# Side-chain requirements for an antibody Fv against CopC

The site on copper resistance protein CopC from Alphaproteobacteria poses a problem of mixed chemistry. Its β-strands expose methionine and leucine among small polar residues and long, positively charged side chains. A binder must cover the nonpolar surface while leaving the polar groups either paired or solvated.

Target sequence: MLKSLIVAFSLLAAGPALAQHAHGAQKGPNGGPLEDVAGVHAELVVSGETLTFHVVDEAGKPVDTAGFTGSAMLASGADRKTIQLTAGGQTLAGTAPSTIVKGTAVTLLIKTPAGKSGQAKFTTP

Starting Fv: VH: EVQLVQSGAEVKKPGSSVKVSCKASGYTFTDFFMHWVRQAPGQGLEWIGEIYPEDGSAKYNQKFKDRATLTVDKSTSTAYMELSSLRSEDTAVYYCARELEGVDLFPLAVWGQGTLVTVSS VL: DIQMTQSPSSVSASVGDRVTITCKASQSIPIVLAWYQQKPGKSPKLLIYKADTLASGVPSRFSDSGSGTDFTLTISSLQPEDFATYFCQQSLYYPFTFGGGTKVEIK

Predicted structure:
Amino acid sequence: MLKSLIVAFSLLAAGPALAQHAHGAQKGPNGGPLEDVAGVHAELVVSGETLTFHVVDEAGKPVDTAGFTGSAMLASGADRKTIQLTAGGQTLAGTAPSTIVKGTAVTLLIKTPAGKSGQAKFTTP
Amino acid sequence: EVQLVQSGAEVKKPGSSVKVSCKASGYTFTDFFMHWVRQAPGQGLEWIGEIYPEDGSAKYNQKFKDRATLTVDKSTSTAYMELSSLRSEDTAVYYCARELEGVDLFPLAVWGQGTLVTVSS
Amino acid sequence: DIQMTQSPSSVSASVGDRVTITCKASQSIPIVLAWYQQKPGKSPKLLIYKADTLASGVPSRFSDSGSGTDFTLTISSLQPEDFATYFCQQSLYYPFTFGGGTKVEIK
């Protein structure tokens, strides 16, 4: 998360950009794409047929996903699938019926125990 | 203007087949899934299936899998729904519907005017 | 198949009334509802999608909310043009399924 000093950083005259949420290029601690959803951050990690979402709060602390409801929709052209996700401590994970190819569009849909819902879009690495 | 214009009402005997057409205009026909939904008189809506016009791949509600066939003709931008072995309970208004542009959750934004199919002896 | 149970099946209301329509999913779905309005002899019209987004041209008196498996369409101040039948839909899991409909009629 970028902090309140983003535009005040002295490199603004020649320096770095500080808070560009619209870029969609953020990565999580496990090297996967990271997106905001339902008041938490979710990082997608794909391994074979398995989709894993590592869930952290806005401060970057892992979130216990007990009581979350989650689904992932995978789309590649006409091939569309929905996977139920299961809480795994600090993750939401599910298994696709076949190996998940690079460049697959993934829509994460979650609801937190507090009743907050959201969606986030990913492209598989 | 995006439009879906369906073929006219049909009266059929039990055991026969019907093929309803849906001509699309005002958008790129091959870019969007086309859905078919029916509504029996005084009843709710029932999803029959969907077809992706680019490659003709279709998915069906299992209830209809053995009797419904969805096809497209890309040269005329026309989708078709054929229902065979008709029964009196197939009497309904049949709709084609296109998904909303740019949305992954498949809300049906554009609907044809409906085609009444009446099955009576 | 996910069953969408819609209630009430009908409601009699006056212009200006607040009308609430409930849709219950038979299993947990996080969001993925659409609401449709249908007037007699007409095709359904999309009102709300993604559980909170009004379709183009839909008045702000229409709103949606959800809790658990329960989802609600509210018309905050009923207008004469709102007398119609309303359907919810889930489109997350195949086959896509609709609620049984709620007819809103003049009292």

Binder residues carry H: for the heavy chain or L: for the light chain, and target residues have no prefix. Numbering is sequential along each chain and follows no antibody scheme. All structures and outcomes are computed, with each verdict resting on a predicted interface score rather than an experiment. Each step modifies the baseline, the best design so far, and is compared with it.

## Step 1

H:Val103→Asp with L:Tyr93→Asn is superior by the score. H:Val103 has no stable contact, whereas the aspartate hydrogen bonds to Gln119. L:Tyr93 hydrogen bonds to Ser71 and rests against Thr82, but the shorter asparagine only grazes Thr82. The Fv also shifts, gaining a backbone hydrogen bond between L:Pro30 and Ser71 and losing one between L:Leu92 and Thr82. The new bonds may outweigh the losses, but neither mutation is tested alone. Both enter the baseline.

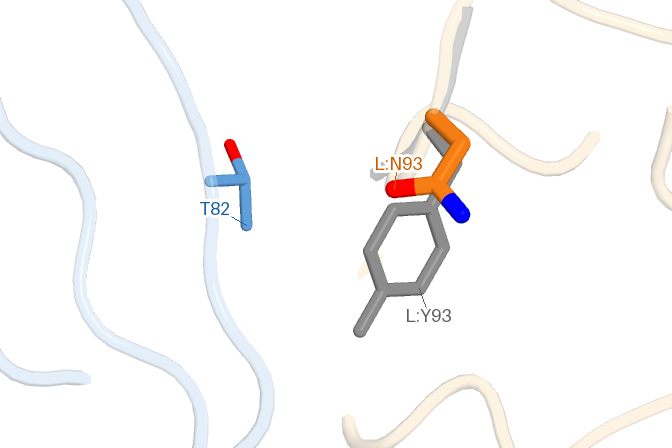
L:Tyr93→Asn near Thr82, with the old binder overlaid on the new pose; in all close-ups the old side chain is gray, the new one orange and target residues blue. The close-ups each come from a single predicted structure, whose polar contacts are dashed; the discussion ignores those that don't recur across predictions.

## Step 2

H:Tyr52→Glu is far inferior by the score and is discarded. The CDR-H2 tyrosine lies against Ala78 in a target loop, and with glutamate the complex cannot be predicted reliably. A flexible, charged side chain is probably a poor substitute for a ring covering alanine's methyl group.

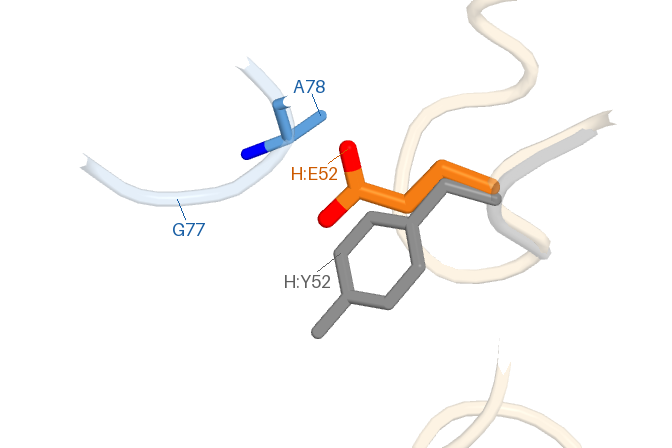
H:Tyr52→Glu beside Gly77 and Ala78, overlaid on the baseline pose.

## Step 3

Combining L:Ser28→Lys and L:Tyr94→Phe gives a greatly inferior score, so neither is kept. The original residues only brush Gln84 and Arg80, respectively, and the variant's placement is uncertain. Lysine adds positive charge toward a basic site and phenylalanine removes a hydroxyl, but such light contacts do not explain the size of the loss.

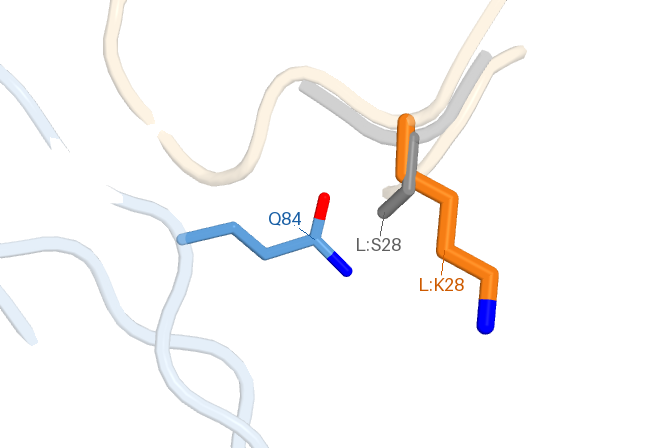
L:Ser28→Lys near Gln84.

## Step 4

H:Asp55→Phe with H:Lys59→Tyr is far inferior by the score, and the baseline stands. Both original CDR-H2 residues lightly touch Ala78, and the lysine also reaches Arg80. No dependable binding mode emerges for the variant. Two added rings may crowd this target loop, although removing two charges could also matter.

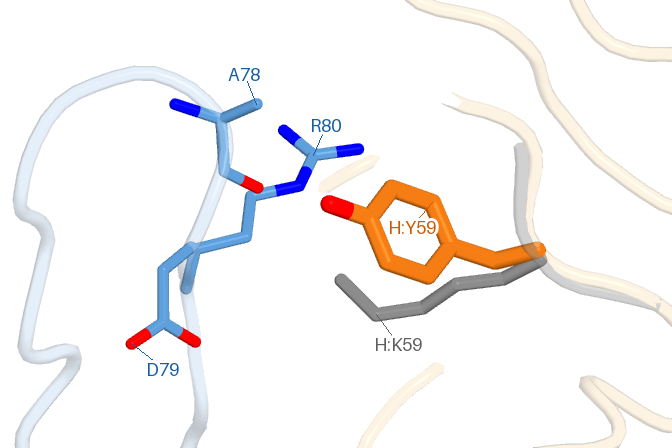
H:Lys59→Tyr near Ala78, Asp79 and Arg80, overlaid on the baseline pose.

## Step 5

By the score, L:Ile31→Ser is far inferior and is dropped. This CDR-L1 isoleucine sits against Leu109, Ile110 and Lys111, while the serine variant has no well-defined placement. Serine is probably too small to reach across this part of the sheet.

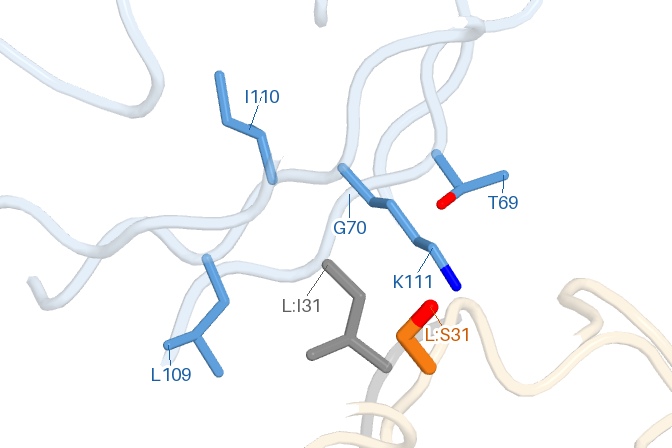
L:Ile31→Ser with Thr69, Gly70, Leu109, Ile110 and Lys111, overlaid on the baseline pose.

## Step 6

The pair L:Asp52→Gln and L:Leu92→His is inferior by the score and is not retained. In the baseline, L:Asp52 hydrogen bonds to Ser117 and L:Leu92 leans on Thr82. The variant's geometry is too uncertain to assign contacts. Either a weaker hydrogen bond acceptor or a polar ring in place of leucine could be responsible.

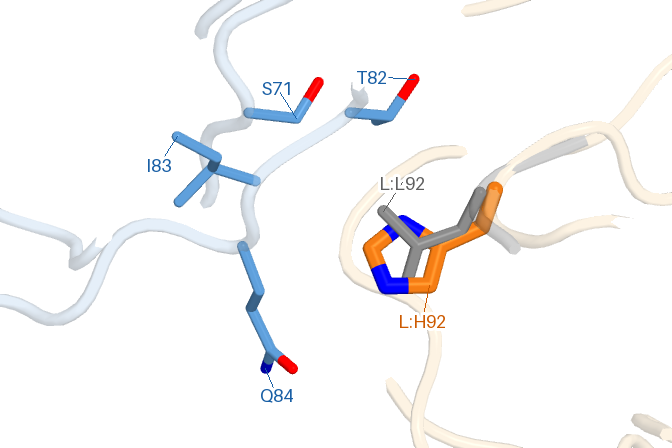
L:Leu92→His near Ser71, Thr82, Ile83 and Gln84.

## Step 7

With H:Phe33→Gln and H:Phe106→Val, the design is far inferior by the score, and both phenylalanines stay. Each ring contacts Arg80, with H:Phe33 also covering Ala78 and H:Phe106 covering Met73. Without them, the Fv is not confidently positioned. The arginine plausibly benefits from bulky nonpolar neighbors, though the two contributions cannot be separated.

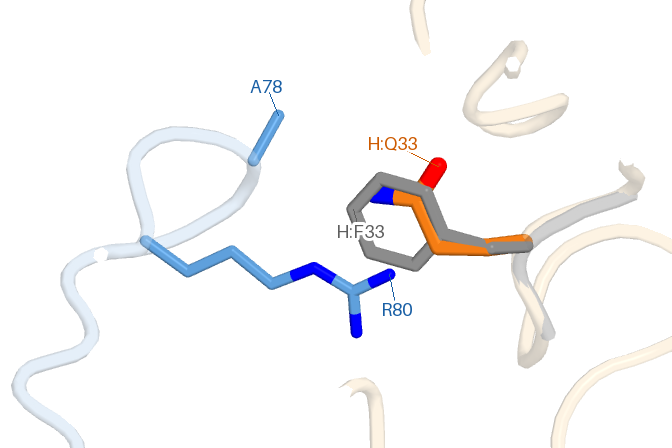
H:Phe33→Gln beside Ala78 and Arg80, overlaid on the baseline pose.

## Step 8

H:Glu99→Asp together with L:Pro30→Phe is inferior by a wide margin, leaving the baseline unchanged. H:Glu99 forms a salt bridge with Arg80. L:Pro30 contacts Thr69, Gly70 and Gln84, and makes a backbone hydrogen bond with Ser71. The variant yields no trustworthy complex. Aspartate, one methylene shorter, may fail to reach Arg80, or replacing proline may disturb CDR-L1 in this background.

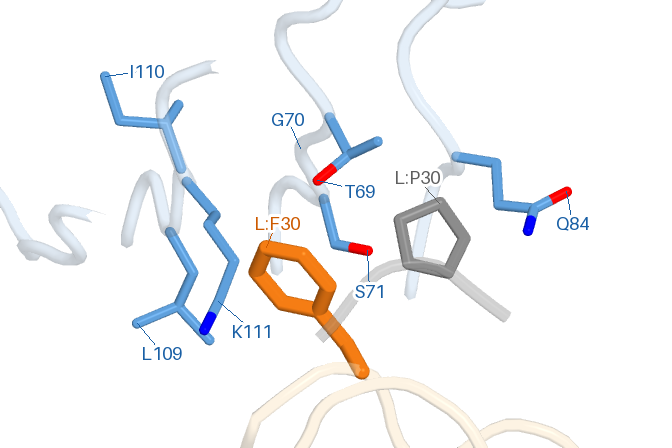
L:Pro30→Phe among Thr69, Gly70, Ser71, Gln84, Leu109, Ile110 and Lys111.

## Step 9

L:Pro30→Phe with L:Asn93→Tyr is far superior by the score, and both are carried forward. Where proline mainly meets the strand from Thr69 to Ser71, phenylalanine spans those residues plus Leu109, Ile110 and Lys111. At L:93, a glancing contact with Thr82 gives way to packing against Thr82 and Gln84 and a hydrogen bond to Ser71.

The pose shifts, bringing L:Val32 onto Leu109 as H:Leu105 leaves it, while L:Ile31 trades Ile110 and Lys111 for Gln119. Broad rings likely suit the shallow surface around glycine and serine, although the gain belongs to the pair. Evidently, the loss in step 8 does not rule out L:Phe30 with other partners.

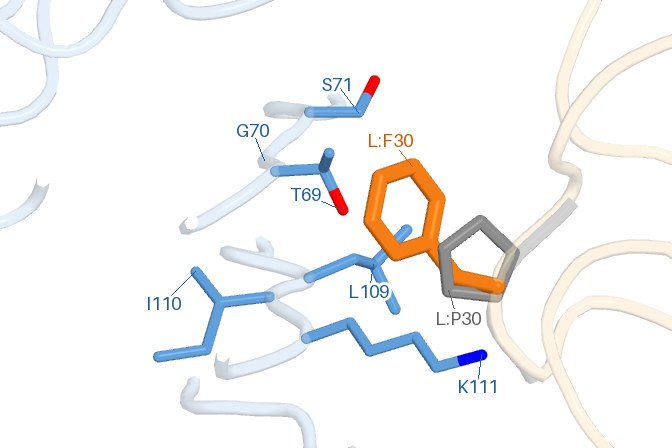
L:Pro30→Phe with Thr69 to Ser71 and Leu109 to Lys111, the old binder overlaid on the new pose.

## Step 10

H:Asp55→Tyr plus L:Lys50→Arg gives a far inferior score and is set aside. The original residues make marginal contact with Ala78 and Gln119, respectively, and the variant has no reliable orientation. As in step 4, an aromatic at H:55 accompanies a large loss. This suggests limited room, but a second mutation confounds both cases.

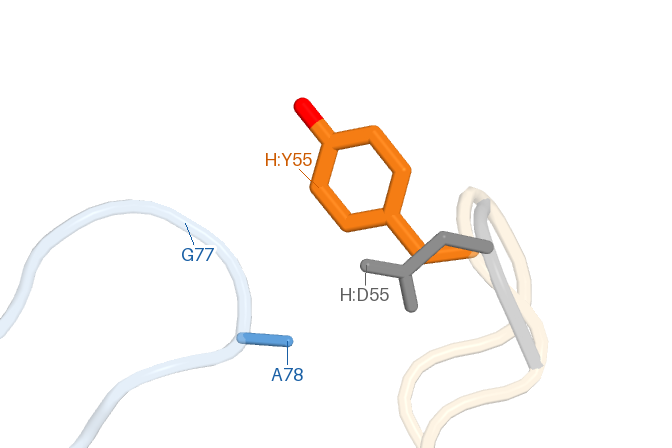
H:Asp55→Tyr near Gly77 and Ala78, overlaid on the baseline pose.

## Step 11

The variant carrying H:Ser57→Gly and L:Ile31→His is superior by the score and becomes the baseline. H:57 only skims Ala78 before and after. At L:31, isoleucine contacts Leu109 and Gln119, whereas histidine both lies against Gln119 and hydrogen bonds to it. Unlike serine in step 5, histidine offers polarity while retaining bulk, which may help, though its effect is not isolated. Elsewhere, L:Tyr94 gains a hydrogen bond to Arg80 and L:Ser67 loses one to Ser117.

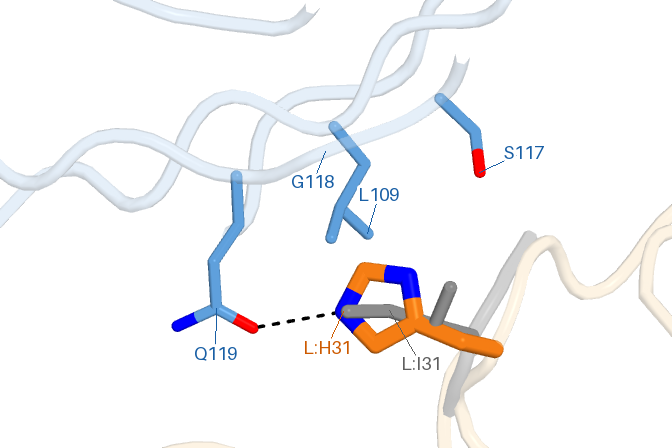
L:Ile31→His near Leu109, Ser117, Gly118 and Gln119.

## Step 12

H:Gly57→Asp with L:Tyr93→Asp is greatly inferior by the score, and neither is adopted. H:57 remains at the fringe of Ala78. L:Tyr93 hydrogen bonds to Ser71 and Gln84 and covers Thr82 and Gln84, while aspartate scarcely reaches Thr82. Contacts of H:Tyr52 with Gly77, L:Leu92 with Leu109 and L:Tyr94 with Arg80 also disappear or lose their hydrogen bond. The change at L:93 seems the likelier cause, although step 1 accommodates neutral asparagine there in a different background.

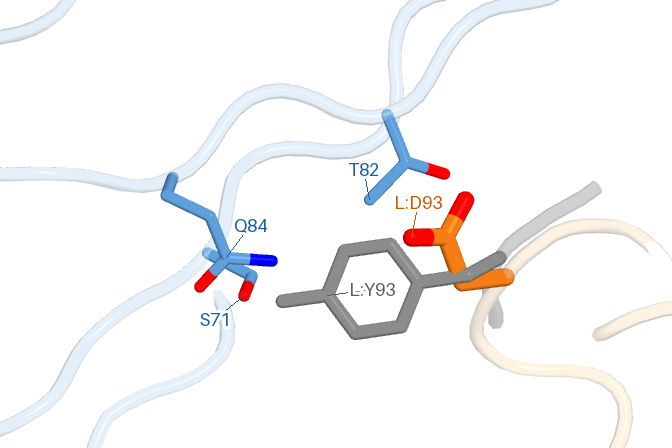
L:Tyr93→Asp beside Ser71, Thr82 and Gln84.

## Step 13

H:Phe106→Leu is roughly equivalent by the score, so the baseline keeps phenylalanine. Either side chain fits against Met73 and Arg80, suggesting that this CDR-H3 position needs nonpolar bulk but not necessarily a ring.

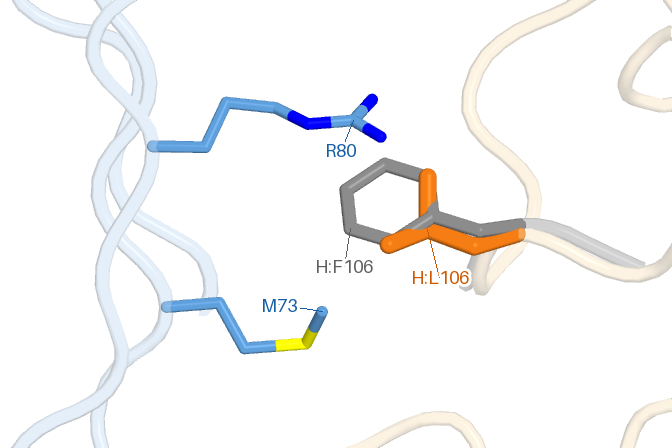
H:Phe106→Leu beside Met73 and Arg80.

## Step 14

By the score, H:Phe106→Tyr is superior and is retained. Tyrosine preserves the packing with Met73 and Arg80, while the hydrogen bond from L:Tyr94 to Arg80 is lost. The added hydroxyl may suit partly polar surroundings, but no new contact accounts for the gain.

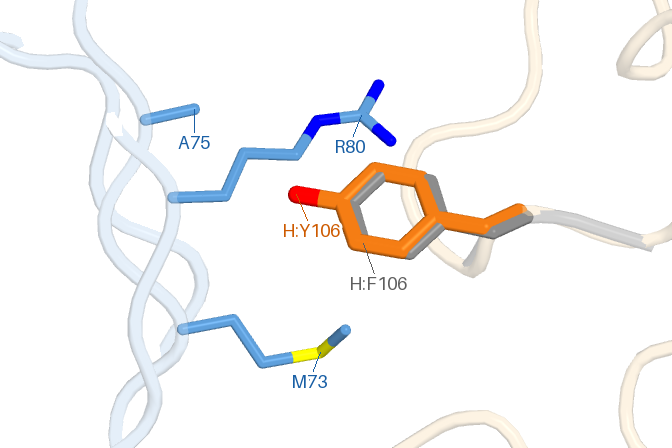
H:Phe106→Tyr with Met73, Ala75 and Arg80.

## What the predictions favor

The step 14 design is the best of the series and far superior to the start by the score. It carries H:Ser57→Gly, H:Val103→Asp, H:Phe106→Tyr, L:Pro30→Phe and L:Ile31→His, and its interface is predicted with confidence.

Final Fv: VH: EVQLVQSGAEVKKPGSSVKVSCKASGYTFTDFFMHWVRQAPGQGLEWIGEIYPEDGGAKYNQKFKDRATLTVDKSTSTAYMELSSLRSEDTAVYYCARELEGDDLYPLAVWGQGTLVTVSS VL: DIQMTQSPSSVSASVGDRVTITCKASQSIFHVLAWYQQKPGKSPKLLIYKADTLASGVPSRFSDSGSGTDFTLTISSLQPEDFATYFCQQSLYYPFTFGGGTKVEIK

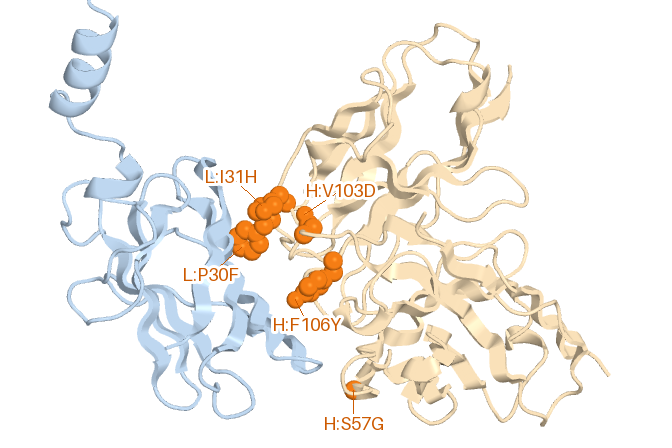
The final complex, with the target pale blue, the binder pale orange and side chains that differ from the start as orange spheres.

On the heavy chain, the predictions favor surrounding Arg80 with both charge and bulk. H:Glu50 and H:Glu99 supply salt bridges, H:Lys59 hydrogen bonds to its backbone, and H:Phe33 and H:Tyr106 pack against it. H:106 also covers Met73 and does best with tyrosine, ahead of phenylalanine and leucine. The ring of H:Tyr52 covers Gly77 and Ala78, and H:Asp104 pairs with Lys121.

On the light chain, they favor large side chains across the strands: aromatic L:Phe30 and L:Tyr93, aliphatic L:Val32 and L:Leu92 against Leu109, and L:His31 as a hydrogen bond partner for Gln119.

The clearest substitutions to avoid are glutamate at H:52 and serine at L:31, each tested alone. Paired mutations argue more tentatively against aromatics at H:55, aspartate at H:99 or L:93, and smaller side chains around Arg80.